The target is a response regulator from Sphingobacterium: MKRKIIVCDESSMVLEALSLVLTDKYEVYTVSQSKKLIGAVESIHPDIVLMSAEMHWQFDGNLILQSLFSKTVKTIPVIMMSANPADSESAKAWGADSFLPKPLDLNELYYQLEKCTKMTCRSTA

The starting binder is a nanobody, numbered sequentially along its chain: QLQLVESGGGLVQAGGSMRLSCAASRNITDFIMGWHRQAPGKQRELVAKIHGSSTSYADSVKGRFTISRDNTKNTVYLQMNSLKVEDTAVYYCAALTLEDFEAYWGQGTQVTVSS

All structures and effects described here come from a structural model, so they are plausible predictions that no experiment has checked.

Step 1. What does L96D/D100F/F101M do in the binder's CDR3 loop?

Prediction: The variant is predicted to bind far more weakly than its parent, the starting design. In the parent, binder Leu96 rests on target Leu20, and binder Phe101 covers target Met13, Val14, Ala17, Leu18, Lys102 and Leu104. The variant cannot be placed reliably, so its contacts are unknown, but adding a charge and removing a ring probably suits this largely nonpolar surface poorly.

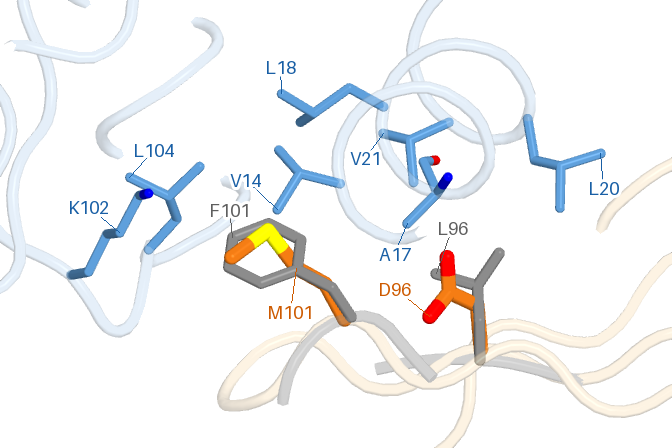
F101M and L96D on the parent's pose near target Ala17, Leu18 and Leu20, with old side chains gray, new ones orange and target residues blue. Here and below, any dashes link polar atoms that lie close in one sampled model; only those that persist from model to model count as bonds in the text.

Step 2. How does S56R/L98A/E102D compare with the starting design?

Prediction: The modelled interaction gets much weaker, with no dependable pose. The parent's Leu98, in CDR3, nestles against target Val21, Leu104 and Leu106, and its backbone hydrogen-bonds to that of Leu104. Alanine would fill less of this space, though replacing CDR2 Ser56, which touches target Asp24, may also matter.

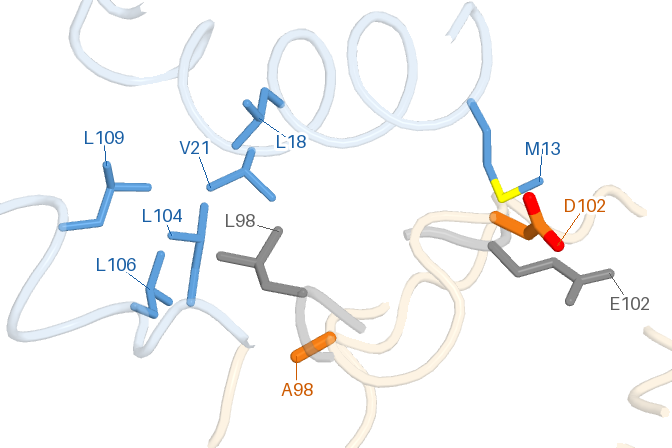
L98A and E102D overlaid on the parent's pose, with target Met13, Val21 and Leu106.

Step 3. What follows from H51Y/L98V/E102V?

Prediction: A large predicted loss follows, and the binder's position becomes uncertain. Its His51, in CDR2, and Leu98 both lean on target Leu106 in the parent. A larger ring at one position and a shorter branch at the other could upset that shared fit.

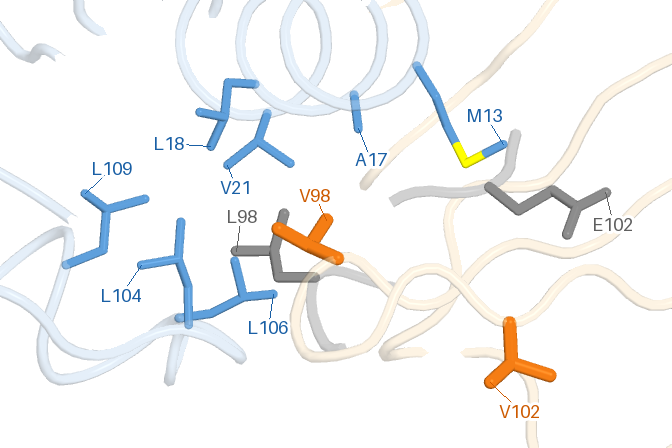
L98V and E102V with target Met13, Leu104 and Leu106.

Step 4. Does D100F/F101R/E102D help or hurt?

Prediction: It is expected to hurt badly, and no clear binding arrangement emerges. Binder Asp100 and Glu102 only graze target Met13, whereas binder Phe101 sits among hydrophobic side chains. Arginine there is the likeliest cause, since burying a charge is costly.

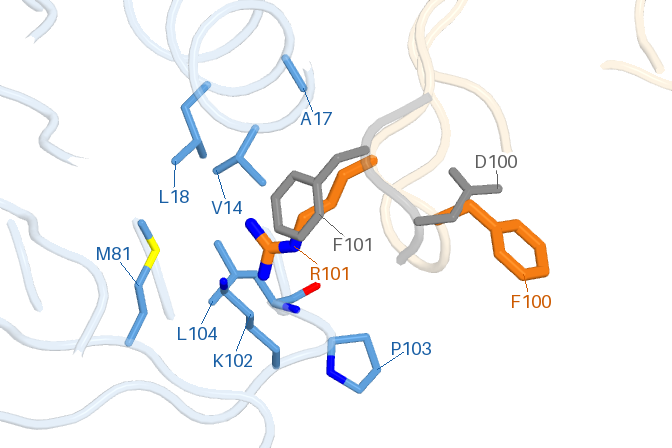
F101R and D100F on the parent's pose, near target Val14, Leu18 and Leu104.

Step 5. How does the binder fare with K49Y/L98I/D100M?

Prediction: It is much less likely to bind, by the model, which cannot settle on a placement. The parent's Lys49, in CDR2, forms a salt bridge with target Asp24 and hydrogen-bonds to target Tyr110 and the Val21 backbone. Tyrosine cannot supply that positive charge, and isoleucine at binder position 98 may fit differently despite matching leucine in size.

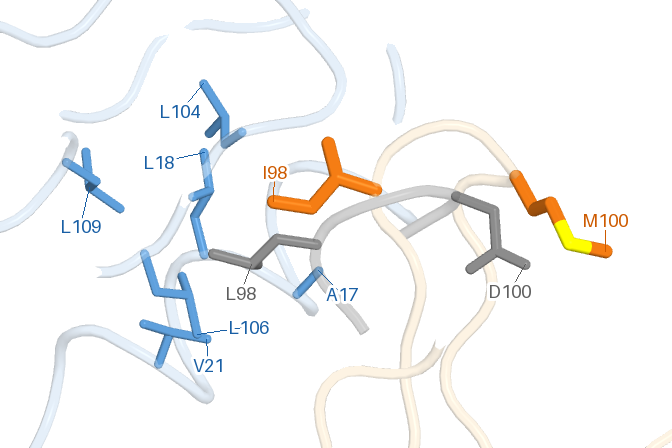
L98I and D100M with target Val21, Leu104 and Leu106.

Step 6. What is the effect of H51Q/L96H/L98F?

Prediction: Binding is predicted to be far weaker. All three original residues meet target leucines: binder His51 and Leu98 touch Leu106, and binder Leu96 touches Leu20. The new contacts are unresolved, but a polar histidine may cover target Leu20 poorly, and phenylalanine may not fit where leucine does.

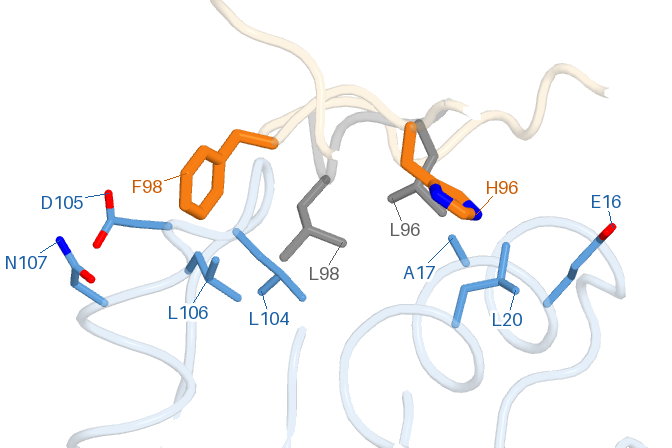
L98F and L96H laid onto the parent's pose, beside target Leu20 and Leu106.

Step 7. What happens with H51Y/S56K/F101E?

Prediction: The modelled interaction weakens sharply, leaving no trustworthy pose. Lysine at binder position 56 could in principle pair with target Asp24. However, glutamate in place of binder Phe101 would bring a charge against target Leu18 and Leu104, which plausibly outweighs any such benefit.

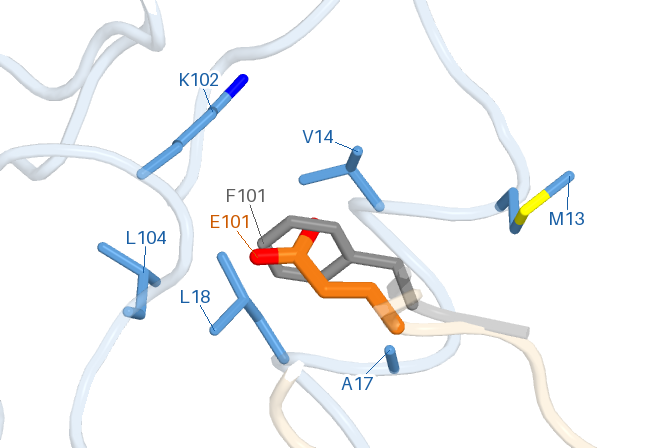
F101E on the parent's pose, among target Met13, Leu18 and Leu104.

Step 8. How do the CDR3 changes L96W/L98V/F101I affect binding?

Prediction: They bring a large predicted loss. The three parent side chains together cover the target's nonpolar surface, including Leu18, Leu20, Val21 and Leu104. Their replacements are also hydrophobic, yet yield no convincing complex, which suggests that shape matters as well as oiliness.

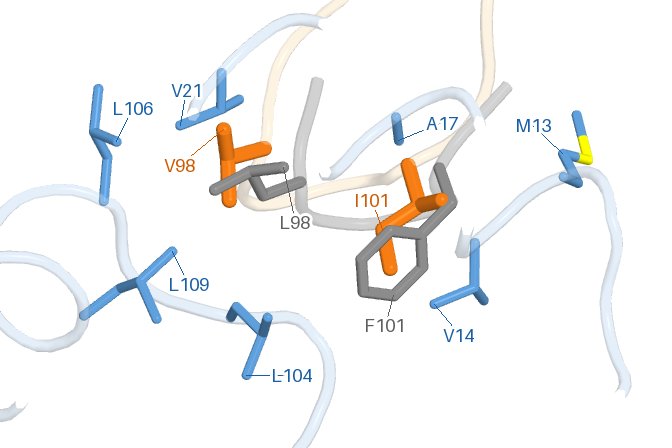
F101I and L98V with target Ala17, Val21 and Leu104.

Step 9. Where does I32V/L98F/E99L leave the design?

Prediction: It is far less likely to bind, by the model, and has no well-defined position. In the parent, CDR1 Ile32 joins Leu98 against target Leu106, while binder Glu99 lies on target Pro103. Shrinking one partner of Leu106 and enlarging the other may distort the packing.

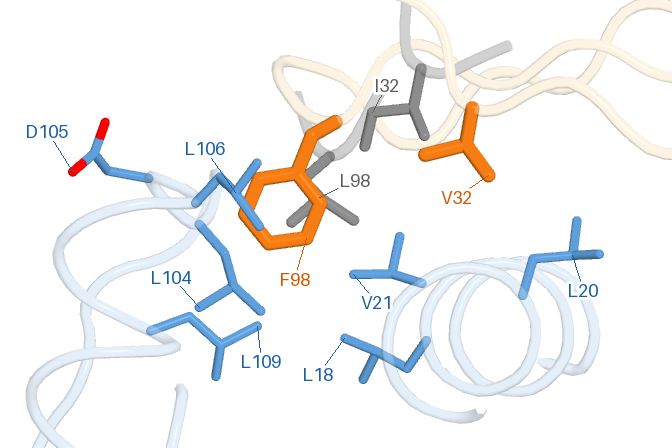
L98F and I32V near target Val21, Leu104 and Leu106.

Step 10. Is L98W/D100V/E102L a gain or a loss?

Prediction: It is a heavy predicted loss. The binder's two acidic residues merely brush target Met13, so suspicion falls on tryptophan, which may be too bulky for the space beside target Val21 and Leu106. No reliable structure is available to confirm this.

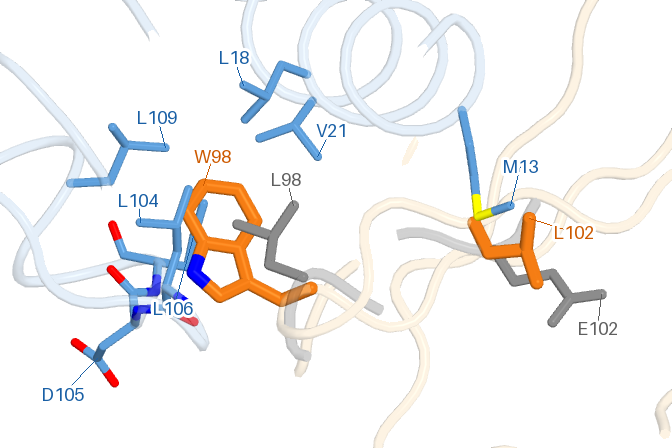
L98W and E102L superimposed on the parent's pose, with target Met13, Val21 and Leu106.

Step 11. What comes of I32V/L98P/D100E?

Prediction: These changes are expected to hurt greatly, so the starting design remains the parent. Proline restricts the backbone and lacks an amide hydrogen, so it could disrupt the backbone hydrogen bond between binder Leu98 and target Leu104. The variant's own contacts cannot be established.

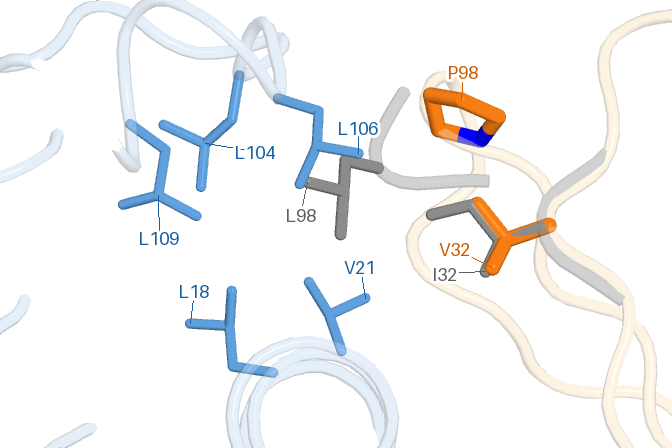
L98P and I32V on the parent's pose, beside target Leu104 and Leu106.

Step 12. How does the binder fare with I32M/F101W/A103L?

Prediction: It is predicted to bind more tightly and becomes the parent. Binder Trp101 retains contact with target Ala17, Leu18 and Leu104, trades Met13, Val14 and Lys102 for Val21 and Leu109, and hydrogen-bonds to the Leu104 backbone. Tryptophan offers a broad nonpolar face plus a ring NH that phenylalanine lacks. Binder Met32 lies on target Leu20 and Val21, whereas isoleucine touches Leu106, and binder Leu103 reaches target Glu16, whereas alanine only skims Leu20.

The binder's other contacts shift too. Framework Arg44 gains a salt bridge with target Glu16, Leu46 meets target Leu20, and Lys49 hydrogen-bonds to that leucine's backbone. Meanwhile, binder His51 leaves target Leu106, and binder Leu98 loses its packing and hydrogen bond with target Leu104. Better coverage of the target helix may explain the gain, but no single change can be credited.

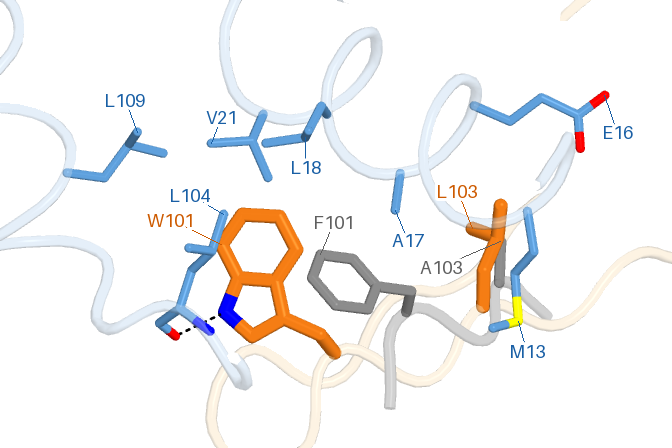
F101W and A103L with target Glu16, Leu18, Val21 and Leu104.

Step 13. What does F31W/H51G/L98V do to this parent?

Prediction: The modelled interaction gets much weaker, and the variant finds no reliable placement. The contacts do not explain this: binder Phe31 and His51 make no lasting contact, and Leu98 now touches the target only lightly. Altered loop shape is one possibility.

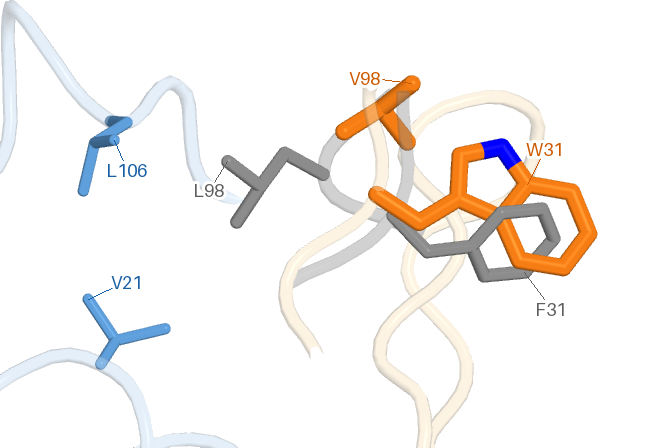
L98V and F31W on the parent's pose, with target Val21 and Leu106.

Step 14. What is the effect of M32E/G34D/L96Y?

Prediction: The variant is predicted to bind far more weakly and is set aside. In the parent, Met32 and Leu96 press on target Leu20, with binder Gly34 just within reach. The new arrangement is uncertain, but two carboxylates and a bulky ring would probably crowd this hydrophobic spot and bury charge.

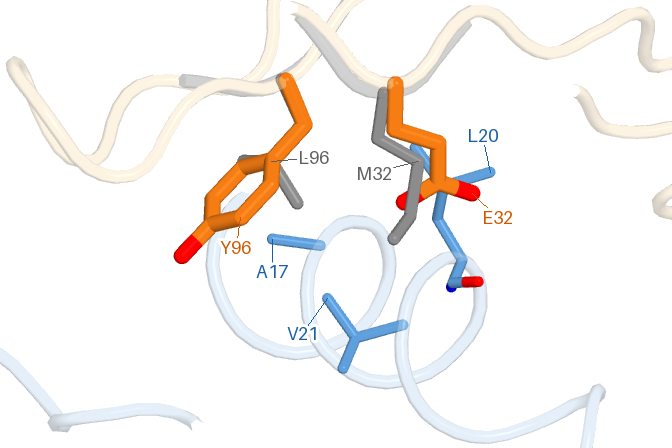
L96Y and M32E overlaid on the parent's pose, near target Ala17, Leu20 and Val21.

Step 15. Does F31W/M33V/G52E help or hurt?

Prediction: It is expected to help greatly, and the variant becomes the parent. Binder positions 31 and 33 in CDR1 and 52 in CDR2 make no persistent target contact before or after, so contacts offer no explanation. The changes may instead support the loops that present the binder's Met32 and Lys49.

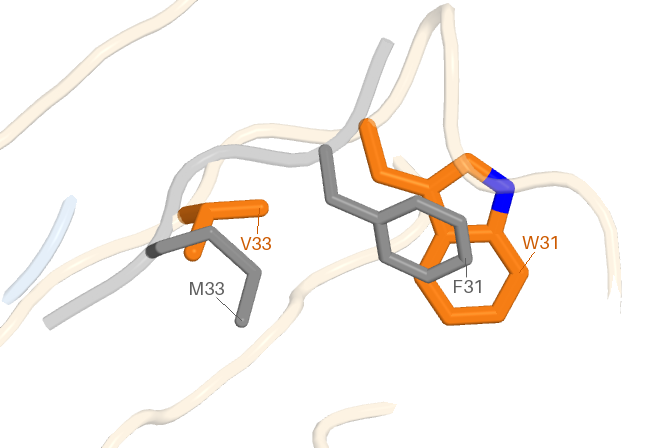
F31W and M33V, with no target residue near enough to be drawn.

Step 16. What follows from M32W/K49N/W101I?

Prediction: A large predicted loss follows, with no credible pose, and the parent is kept. Asparagine cannot reproduce binder Lys49's salt bridge to target Asp24, and isoleucine lacks both the ring and the side-chain NH of binder Trp101. Tryptophan at binder position 32 may also crowd target Leu20 and Val21.

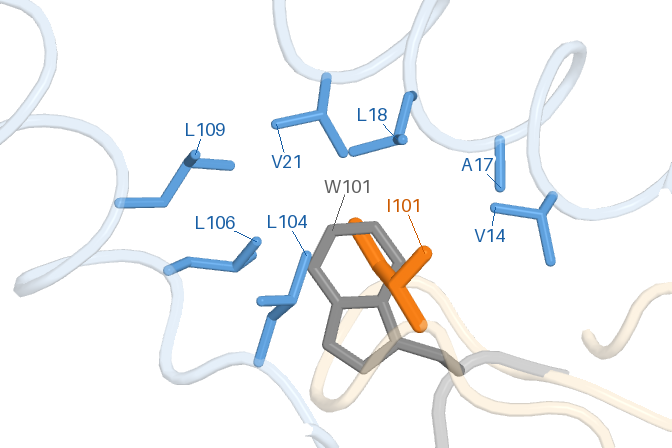
W101I among target Ala17, Leu18, Val21 and Leu104.

The best design comes from step 15 and combines I32M/F101W/A103L with F31W/M33V/G52E. It is predicted to bind much more tightly than the start, with moderate confidence in its modelled interface.

Its sequence is: QLQLVESGGGLVQAGGSMRLSCAASRNITDWMVGWHRQAPGKQRELVAKIHESSTSYADSVKGRFTISRDNTKNTVYLQMNSLKVEDTAVYYCAALTLEDWELYWGQGTQVTVSS

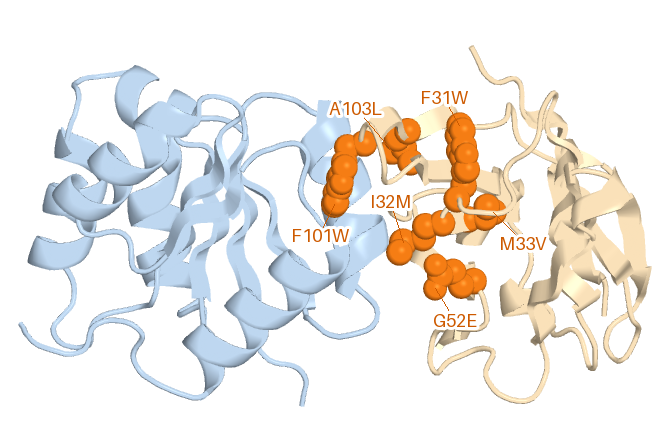
The whole final complex, with the target pale blue, the binder pale orange and side chains that differ from the start as orange spheres.

For this target, the predictions favor closely fitted hydrophobic side chains over the helix bearing Ala17, Leu18, Leu20 and Val21, and over neighboring Pro103, Leu104 and Leu106. The binder's Trp101 spans both regions and hydrogen-bonds to the target's Leu104 backbone. Binder Met32, Leu46 and Leu96 surround target Leu20, binder Leu98 meets target Leu106, and binder Leu103 covers target Met13 and Glu16. Polar contacts complete the site: binder Lys49 pairs its positive charge with target Asp24 and bonds to the helix backbone, while framework Trp105 hydrogen-bonds to target Glu16. Outside the contact surface, binder Trp31, Val33 and Glu52 are favored as a set.

The predictions argue against charges at binder positions 32, 96 and 101, losing the ring at 101, and replacing Lys49, Leu96 or Leu98, even with other hydrophobic residues. Because every step combines changes, each of these preferences remains an inference.